# Nanobody variants against the ribonuclease VapC

Target, bacterial ribonuclease VapC: MRPILLDTNAYSDFMQGVADIVEIIALADRIYLSSTVLGELLSGFAVGKREAQNRLELTKFLRSPRVEILSITDSTADFYATIYANLRRKGRPIPTNDMWIAASAMECGAILITRDQHFAHIENLRLGQTAADIMP

Starting nanobody, numbered sequentially along the chain: QLQLVETGGGLVKPGGSLRLSCVVSGFNISLYYLAWVRQAPGKELEWVSDIFLLLDSIYYADSVKGRFTISTDNAKNTLYLQMSSLKPEDTAVYYCARGGPGGSLGMDYWGQGTQVTVSS

Predicted starting complex, target first:
């Protein structure tokens, strides 16, 4: 089974009990959060009213044996550059953070779990929204 | 229609053992944090242990680590707390509780509690 990578909204949907995301997380063998997604989550917590509780919940999530944080490295940057060049050639720019999230997903061979339509423009990126999308 | 019902409390001597049970209905126990929380007479609520099967997550308070074991039996919709090497300080009402949806740690539903008394 391919690993999954959650975007920021997918993590938040899990914390709200969204049925499709809960099922995906139940079935996945390996769950990634990229450093970019982590930065988005932590900045949202820092400006919100429940930072301590939100950080504790994230800490418990990250300690699951199936969950791993992905770092951005020079290898990640190679994937980023390929994504950038392809999107520029197509005239389809997307937010910078979305390109880094996609680069992390492609680098590790993950299915990116997202509702964001921006990712549909990225060639060779695997996308999922339901349990059927992550099954072999 | 959600219910959590604790049983298994009683009087036990120091060094003894008890197993608490929490029978739940109305939800899938694998999909929520389930916790044991206790309250000694005149004291604040104290978190003891929690489990979240979806994430393979089990945690214990330092005061009970190595002496208590949290577990579940999914076929019986039951949460357990196996307590060993009991001390007088463990005397409390023990509650089981369920977290909010999707791994939220806000405890939405509580049982009525079961009394554990550790005394010579």
């Amino acid at each position: 089974m391919r690993p999954i990578l959650l975007d920021t909204n997918a993590y938040s949907d899990f914390m709200q009990g969204v049925a499709d995301i809960v099922e995906i997380i139940a079935l996945a063998d390996r769950i990634y959060l990229s450093s970019t997604v982590l930065g988005e989550l932590l900045s949202g917590f820092a400006v919100g009213k429940r930072e301590a509780q939100n950080r504790l919940e994230l800490t418990k999530f990250l300690r699951s044996p199936r969950v791993e944080i992905l770092s951005i490295t020079d290898s990640t940057a190679d994937f980023y550059a390929t994504i950038y060049a392809n999107l520029r050639r197509k005239g389809r720019p997307i937010p910078t953070n979305d390109m880094w999230i996609a680069a992390s997903a492609m680098e590790c061979g993950a299915i990116l779990i997202t509702r964001d339509q921006h990712f549909a423009h990225i060639e060779n990126l695997r996308l999922g929204q339901t349990a059927a999308d992550i099954m072999p | 229609q959600l219910q959590l019902v604790e049983t298994g409390g009683g009087l036990v001597k120091p060094g003894g053992s008890l197993r608490l049970s929490c029978v739940v209905s109305g939800f899938n126990i694998s999909l929520y944090y389930l916790a044991w929380v206790r309250q000694a007479p005149g004291k604040e609520l104290e978190w003891v242990s929690d489990i979240f099967l979806l994430l393979d997550s089990i945690y214990y308070a330092d005061s009970v680590k190595g002496r208590f074991t949290i577990s579940t039996d999914n076929a019986k919709n039951t949460l357990y707390l196996q307590m060993s090497s009991l001390k007088p300080e463990d005397t409390a009402v023990y509650y089981c509780a369920r977290g909010g949806p999707g791994g939220s740690l806000g405890m939405d539903y509580w049982g009525q509690g079961t009394q554990v008394t550790v005394s010579s």

All structures and binding outcomes here are computed by a model, not measured.

## Design 1: G106R

Consider G106R, which raises predicted affinity relative to the starting nanobody. Gly106, in the binder's CDR3 loop, only grazes target Gln53, whereas arginine lies near target Arg50. Like charges should repel, so the contacts do not explain the gain. This design becomes the current lead.

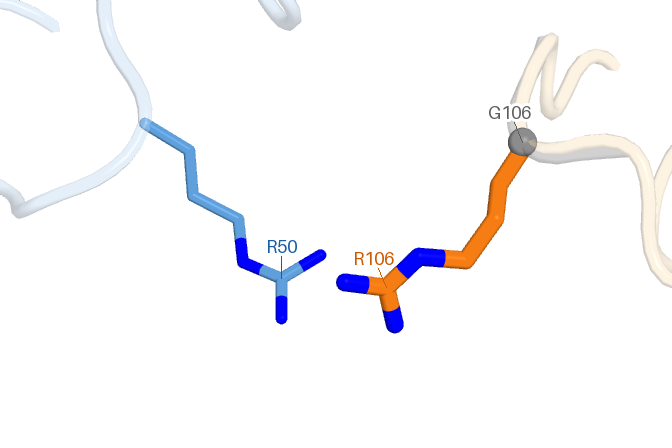
G106R beside target Arg50, with the old residue gray, the new one orange and the target's residues blue. The close-ups each come from a single predicted structure, whose polar contacts are dashed; the text follows the consensus of the predictions, so the two can differ.

## Design 2: L105A

L105A leaves the nanobody an equally good binder in the prediction. In CDR3, Leu105 rests against target Leu56, Glu57 and Lys60. Alanine keeps only the Lys60 contact and a backbone hydrogen bond to Glu57, but binder Gly103 gains a backbone bond to target Phe14, which may compensate. The lead is unchanged.

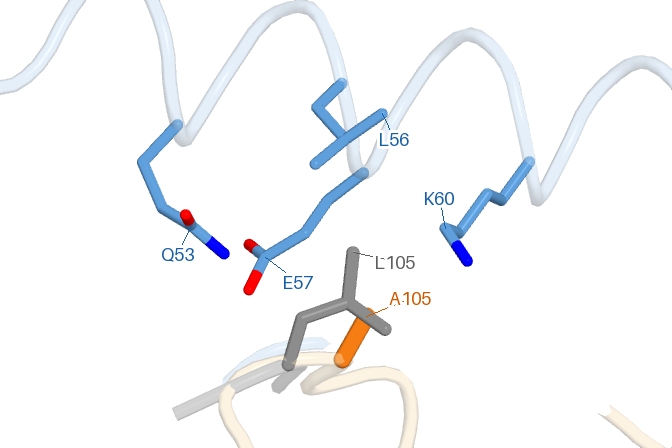
L105A with target Gln53, Leu56, Glu57 and Lys60.

## Design 3: G102D

Were the lead to take on G102D, the expected result would be a large loss of binding. Gly102 of CDR3 lightly brushes target Phe14, Met15 and Gly17. With aspartate, the model cannot place the binder reliably, so a poor fit for a charged side chain is only a conjecture. Glycine stays.

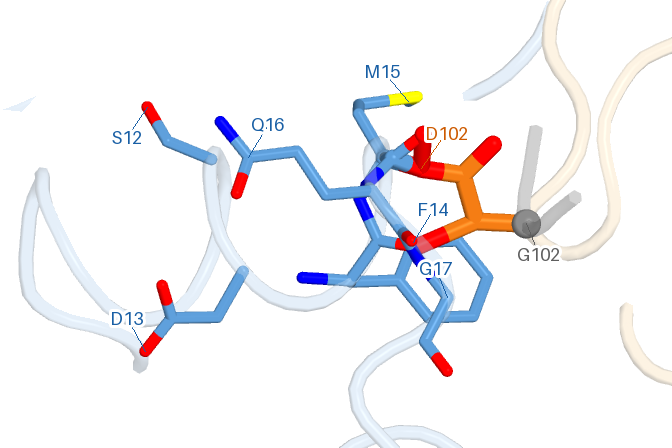
G102D with the target stretch from Ser12 to Gly17.

## Design 4: L55Y

In the modelled complex, the L55Y variant binds far less favorably than the current lead. Leu55 of CDR2 nestles against target Phe14, Phe61 and Ser64, with a backbone hydrogen bond to Ser64. Tyrosine also reaches target Lys60 but loses that bond, and binder Tyr59 parts from target Arg63. The ring is probably too bulky here, and leucine is kept.

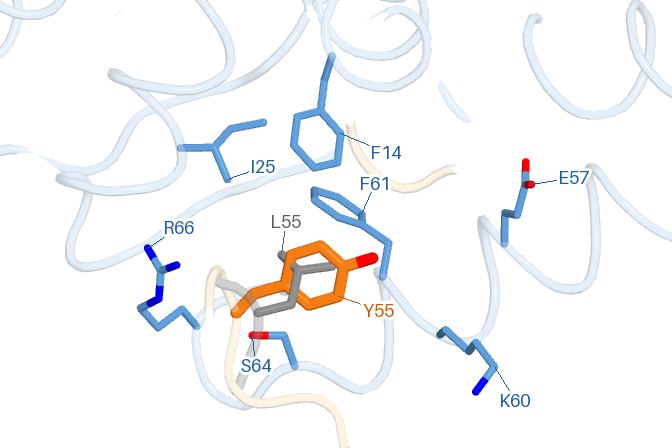
L55Y amid target residues including Phe14, Lys60, Phe61 and Ser64.

## Design 5: L31F

The L31F variant is predicted to bind about as well as the lead. In CDR1, Leu31 scarcely reaches target Val22, while phenylalanine lies against it. This added hydrophobic contact appears to count for little, and the replacement is not adopted.

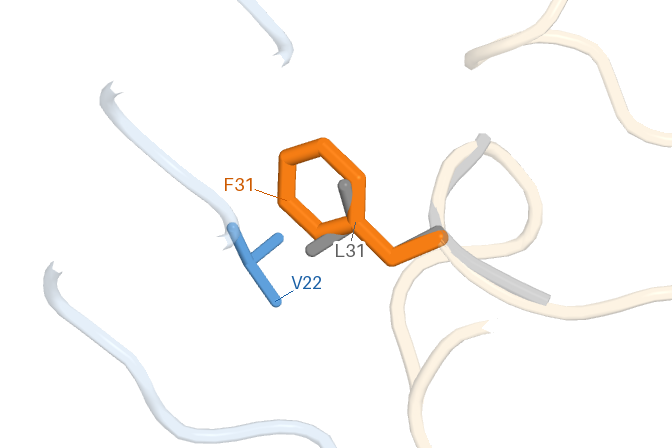
L31F beside target Val22.

## Design 6: Y59E

Consider Y59E, for which computed affinity rises above that of the current lead. Tyr59 of CDR2 lies against target Lys60 and Arg63. Glutamate preserves both contacts and forms a salt bridge with each, suggesting that a negative charge suits this basic patch better than an aromatic ring. The replacement is carried forward.

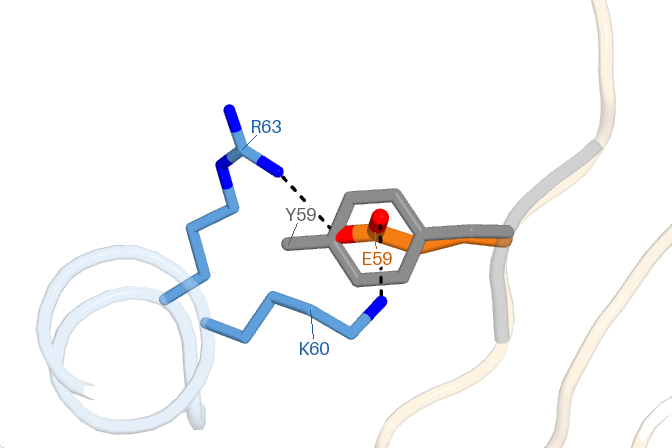
Y59E with target Lys60 and Arg63.

## Design 7: L55D

L55D leaves the nanobody a much weaker predicted binder. In the lead, Leu55 contacts target Phe61 and Ser64, but the aspartate variant yields no trustworthy arrangement to compare. Burying a charge beside an aromatic ring is likely to be costly. Together with L55Y, this suggests that both size and hydrophobicity matter, and Leu55 remains.

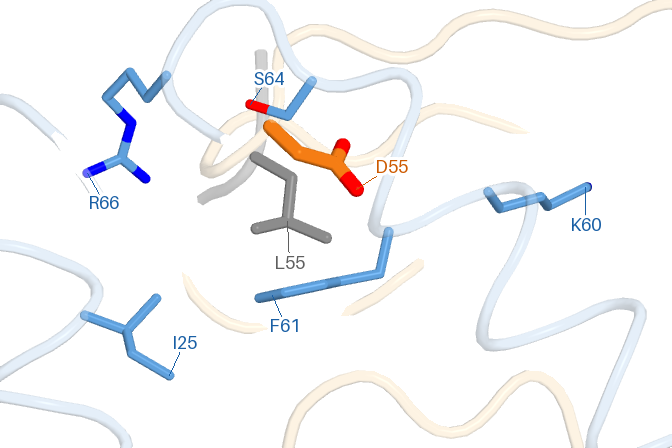
L55D with target Ile25, Lys60, Phe61, Ser64 and Arg66.

## Design 8: Y33R

Were the binder to take on Y33R, the predicted result would be a loss of binding. Tyr33 of CDR1 leans on target Lys60. Arginine keeps the contact but brings positive charges together, a repulsion that plausibly outweighs a new hydrogen bond from binder Ser104 to target Glu57. Tyrosine is retained.

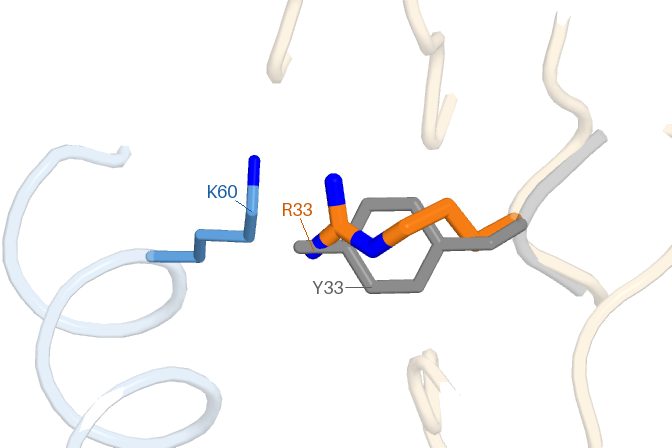
Y33R beside target Lys60.

## Design 9: S57T

In the computed complex, the S57T variant binds more favorably than the current lead. Ser57 of CDR2 has no consistent partner on the target, whereas threonine settles against target Ser64. Its extra methyl group may fill a small gap while the hydroxyl is preserved. Thr57 joins the lead.

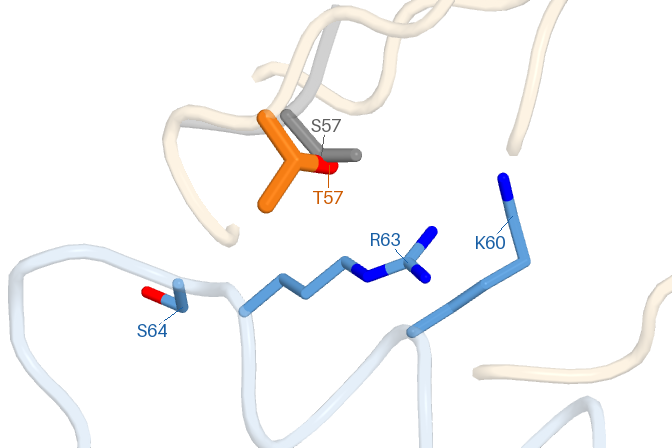
S57T with target Lys60, Arg63 and Ser64.

## Design 10: T57N

For the T57N variant, the prediction is weaker binding than the lead's. Asparagine touches target Ser64, as threonine does, and adds hydrogen bonds to the target backbone at Lys60 and Ser64. These contacts do not account for the loss, although new hydrogen bonds need not repay the cost of stripping water from an amide. Threonine stays.

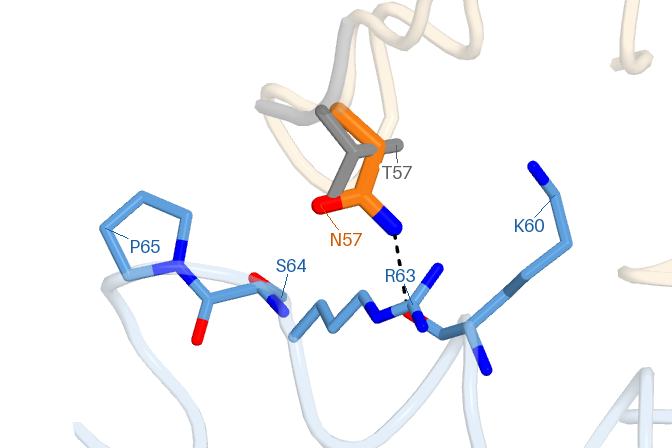
T57N with target Lys60, Arg63, Ser64 and Pro65.

## Design 11: L105A

Consider L105A again, now in a lead carrying Glu59 and Thr57: predicted affinity is raised. As before, alanine gives up packing against target Leu56 and Glu57, while binder Gly103 gains a backbone bond to target Phe14. The contacts do not show why the same trade now helps, but its value may depend on the surrounding sequence. Ala105 is carried forward.

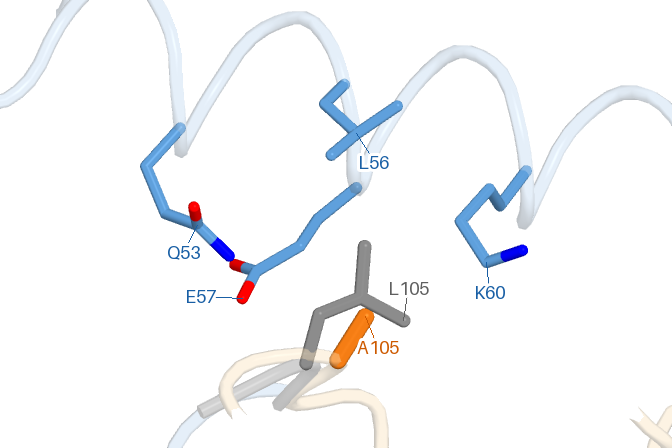
L105A with target Gln53, Leu56, Glu57 and Lys60 drawn nearby.

## Design 12: R106Q

R106Q leaves predicted binding about the same. Glutamine removes the positive charge near target Arg50 and only skims that residue and target Gln53 and Glu57. The earlier gain over glycine therefore seems not to require a charge. The lead keeps Arg106.

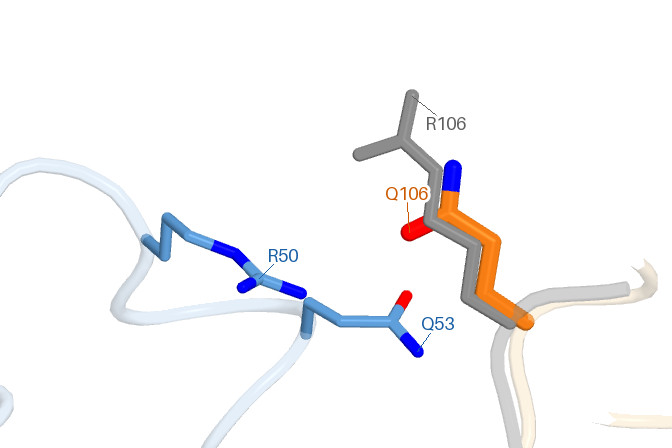
R106Q with target Arg50 and Gln53.

## Design 13: G103I

Were the lead to acquire G103I, binding would be expected to weaken. Gly103 of CDR3 bonds backbone to backbone with target Phe14. Isoleucine presses against target Phe14 and Met15 and moves that bond to Met15, while binder Leu54 loses target Ile25 and binder Arg106 leaves target Arg50. The added bulk seems to shift the binder, so glycine is kept.

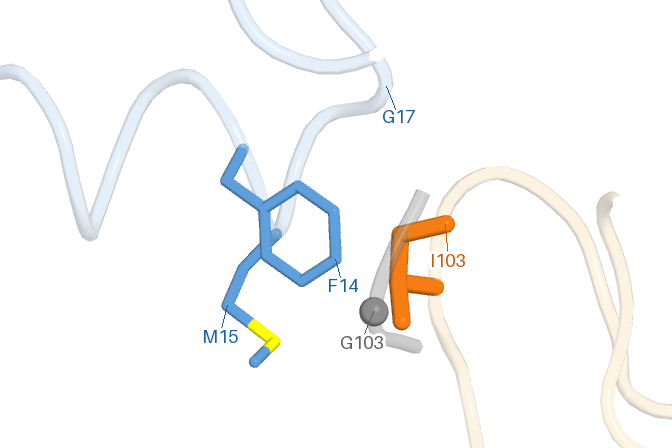
G103I with target Phe14, Met15 and Gly17.

## Design 14: D56E

In the modelled complex, the D56E variant binds about as favorably as the current lead. Either acid at this CDR2 position touches target Pro65 and forms a salt bridge with target Arg66. Glutamate adds packing against Arg66, and binder Thr57 reaches target Arg63, but the shared charge may matter more than length. Asp56 remains.

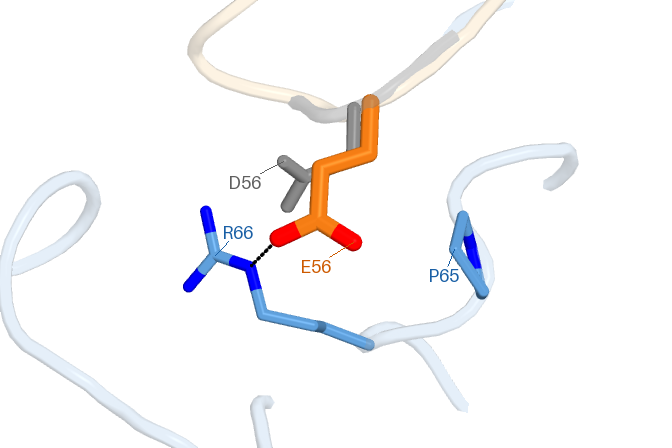
D56E with target Pro65 and Arg66.

## Design 15: G102E

The G102E variant is predicted to bind far worse than the lead. Gly102 makes only glancing contact with target Phe14, Gly17 and Val22. Glutamate gains packing and a backbone bond with target Met15, but the bonds from binder Gly103 to target Phe14 and binder Ala105 to target Glu57 disappear. With G102D, this suggests that the loop cannot accommodate an acidic side chain here. Glycine stays.

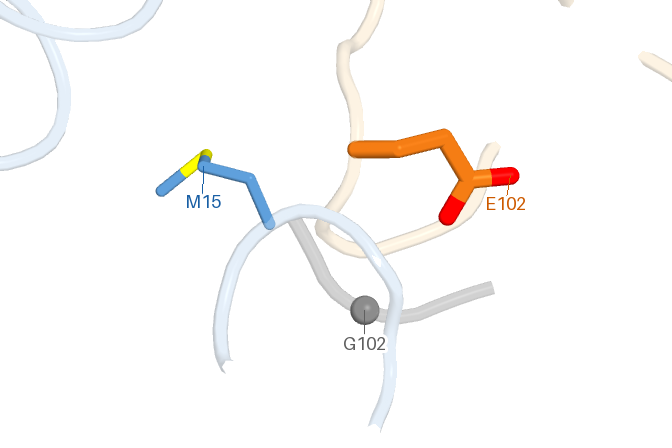
G102E beside target Met15, with the old binder superimposed on the new pose.

## Design 16: G103W

Consider G103W, which lowers predicted affinity far below that of the current lead. Glycine's bond to target Phe14 gives way to tryptophan contacts with target Leu56, Glu57 and Lys60, including a backbone bond to Glu57. Binder Ala105 loses its hold on that patch and binder Leu54 loses target Ile25, although binder Pro101 gains Phe14. The large ring apparently rearranges CDR3, and it is not adopted.

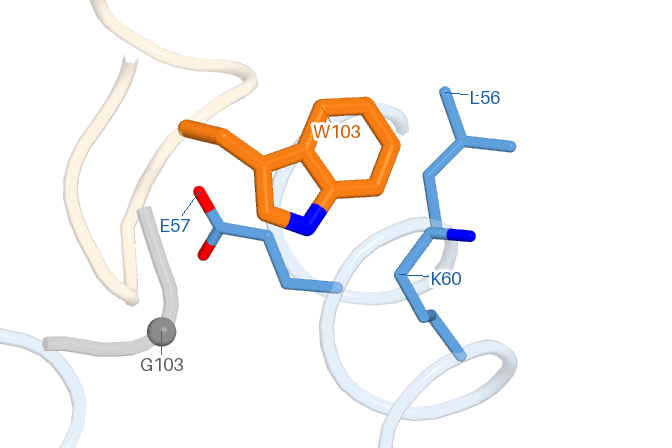
G103W with target Leu56, Glu57 and Lys60, the old binder overlaid on the new pose.

## Design 17: T57V

T57V leaves the nanobody a weaker binder in the model. Valine resembles threonine in shape and also rests on target Ser64, so the contacts do not separate them. Taken with serine and asparagine, the result suggests that this position favors a hydroxyl and a compact branch together. Thr57 is retained.

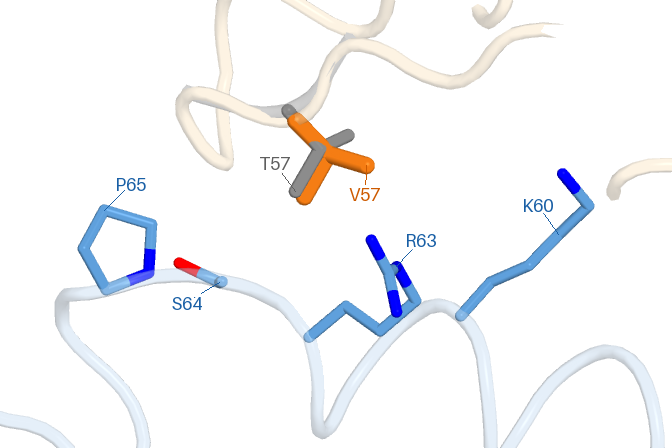
T57V with target Lys60, Arg63, Ser64 and Pro65.

## What VapC wants from a binder

Design 11 is the best overall. It combines S57T, Y59E, L105A and G106R, has a confidently modelled interface, and is predicted to bind far better than the starting nanobody.

Its sequence is: QLQLVETGGGLVKPGGSLRLSCVVSGFNISLYYLAWVRQAPGKELEWVSDIFLLLDTIEYADSVKGRFTISTDNAKNTLYLQMSSLKPEDTAVYYCARGGPGGSARMDYWGQGTQVTVSS

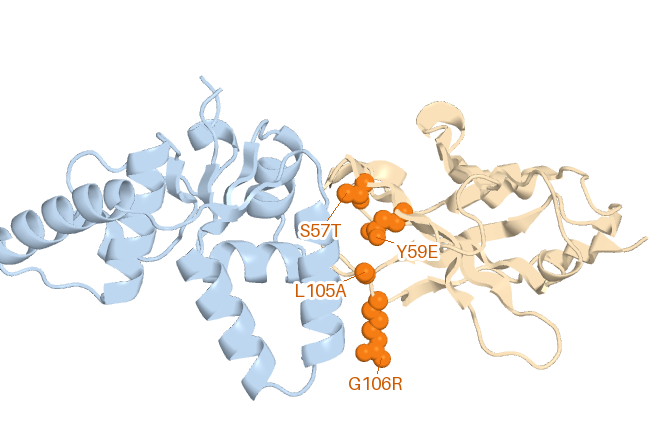
The whole final complex, with the target pale blue, the binder pale orange and the side chains that differ from the start as orange spheres.

The predictions favor a CDR2 with a hydrophobic center and acidic flanks. Binder Phe52, Leu54 and Leu55 cover target Phe14, with Leu54 extending to target Val22, Ile25 and Ala26, and Leu55 to target Phe61. Position 55 strongly prefers leucine to tyrosine or aspartate, and position 57 prefers threonine to serine, asparagine or valine. Binder Asp50 and Glu59 pair with target Lys60, Glu59 also with target Arg63, and either acid at position 56 with target Arg66. Beside that lysine, binder position 33 favors tyrosine over arginine.

In CDR3, the predictions favor small residues, apparently so that the backbone can bond to target Phe14 and Glu57: glycine at 102 and 103 and, in the final background, alanine at 105. Position 106 accepts arginine or glutamine. Acids at 102 and bulky side chains at 103 are best avoided, since even those that make new contacts displace existing ones and lower predicted binding.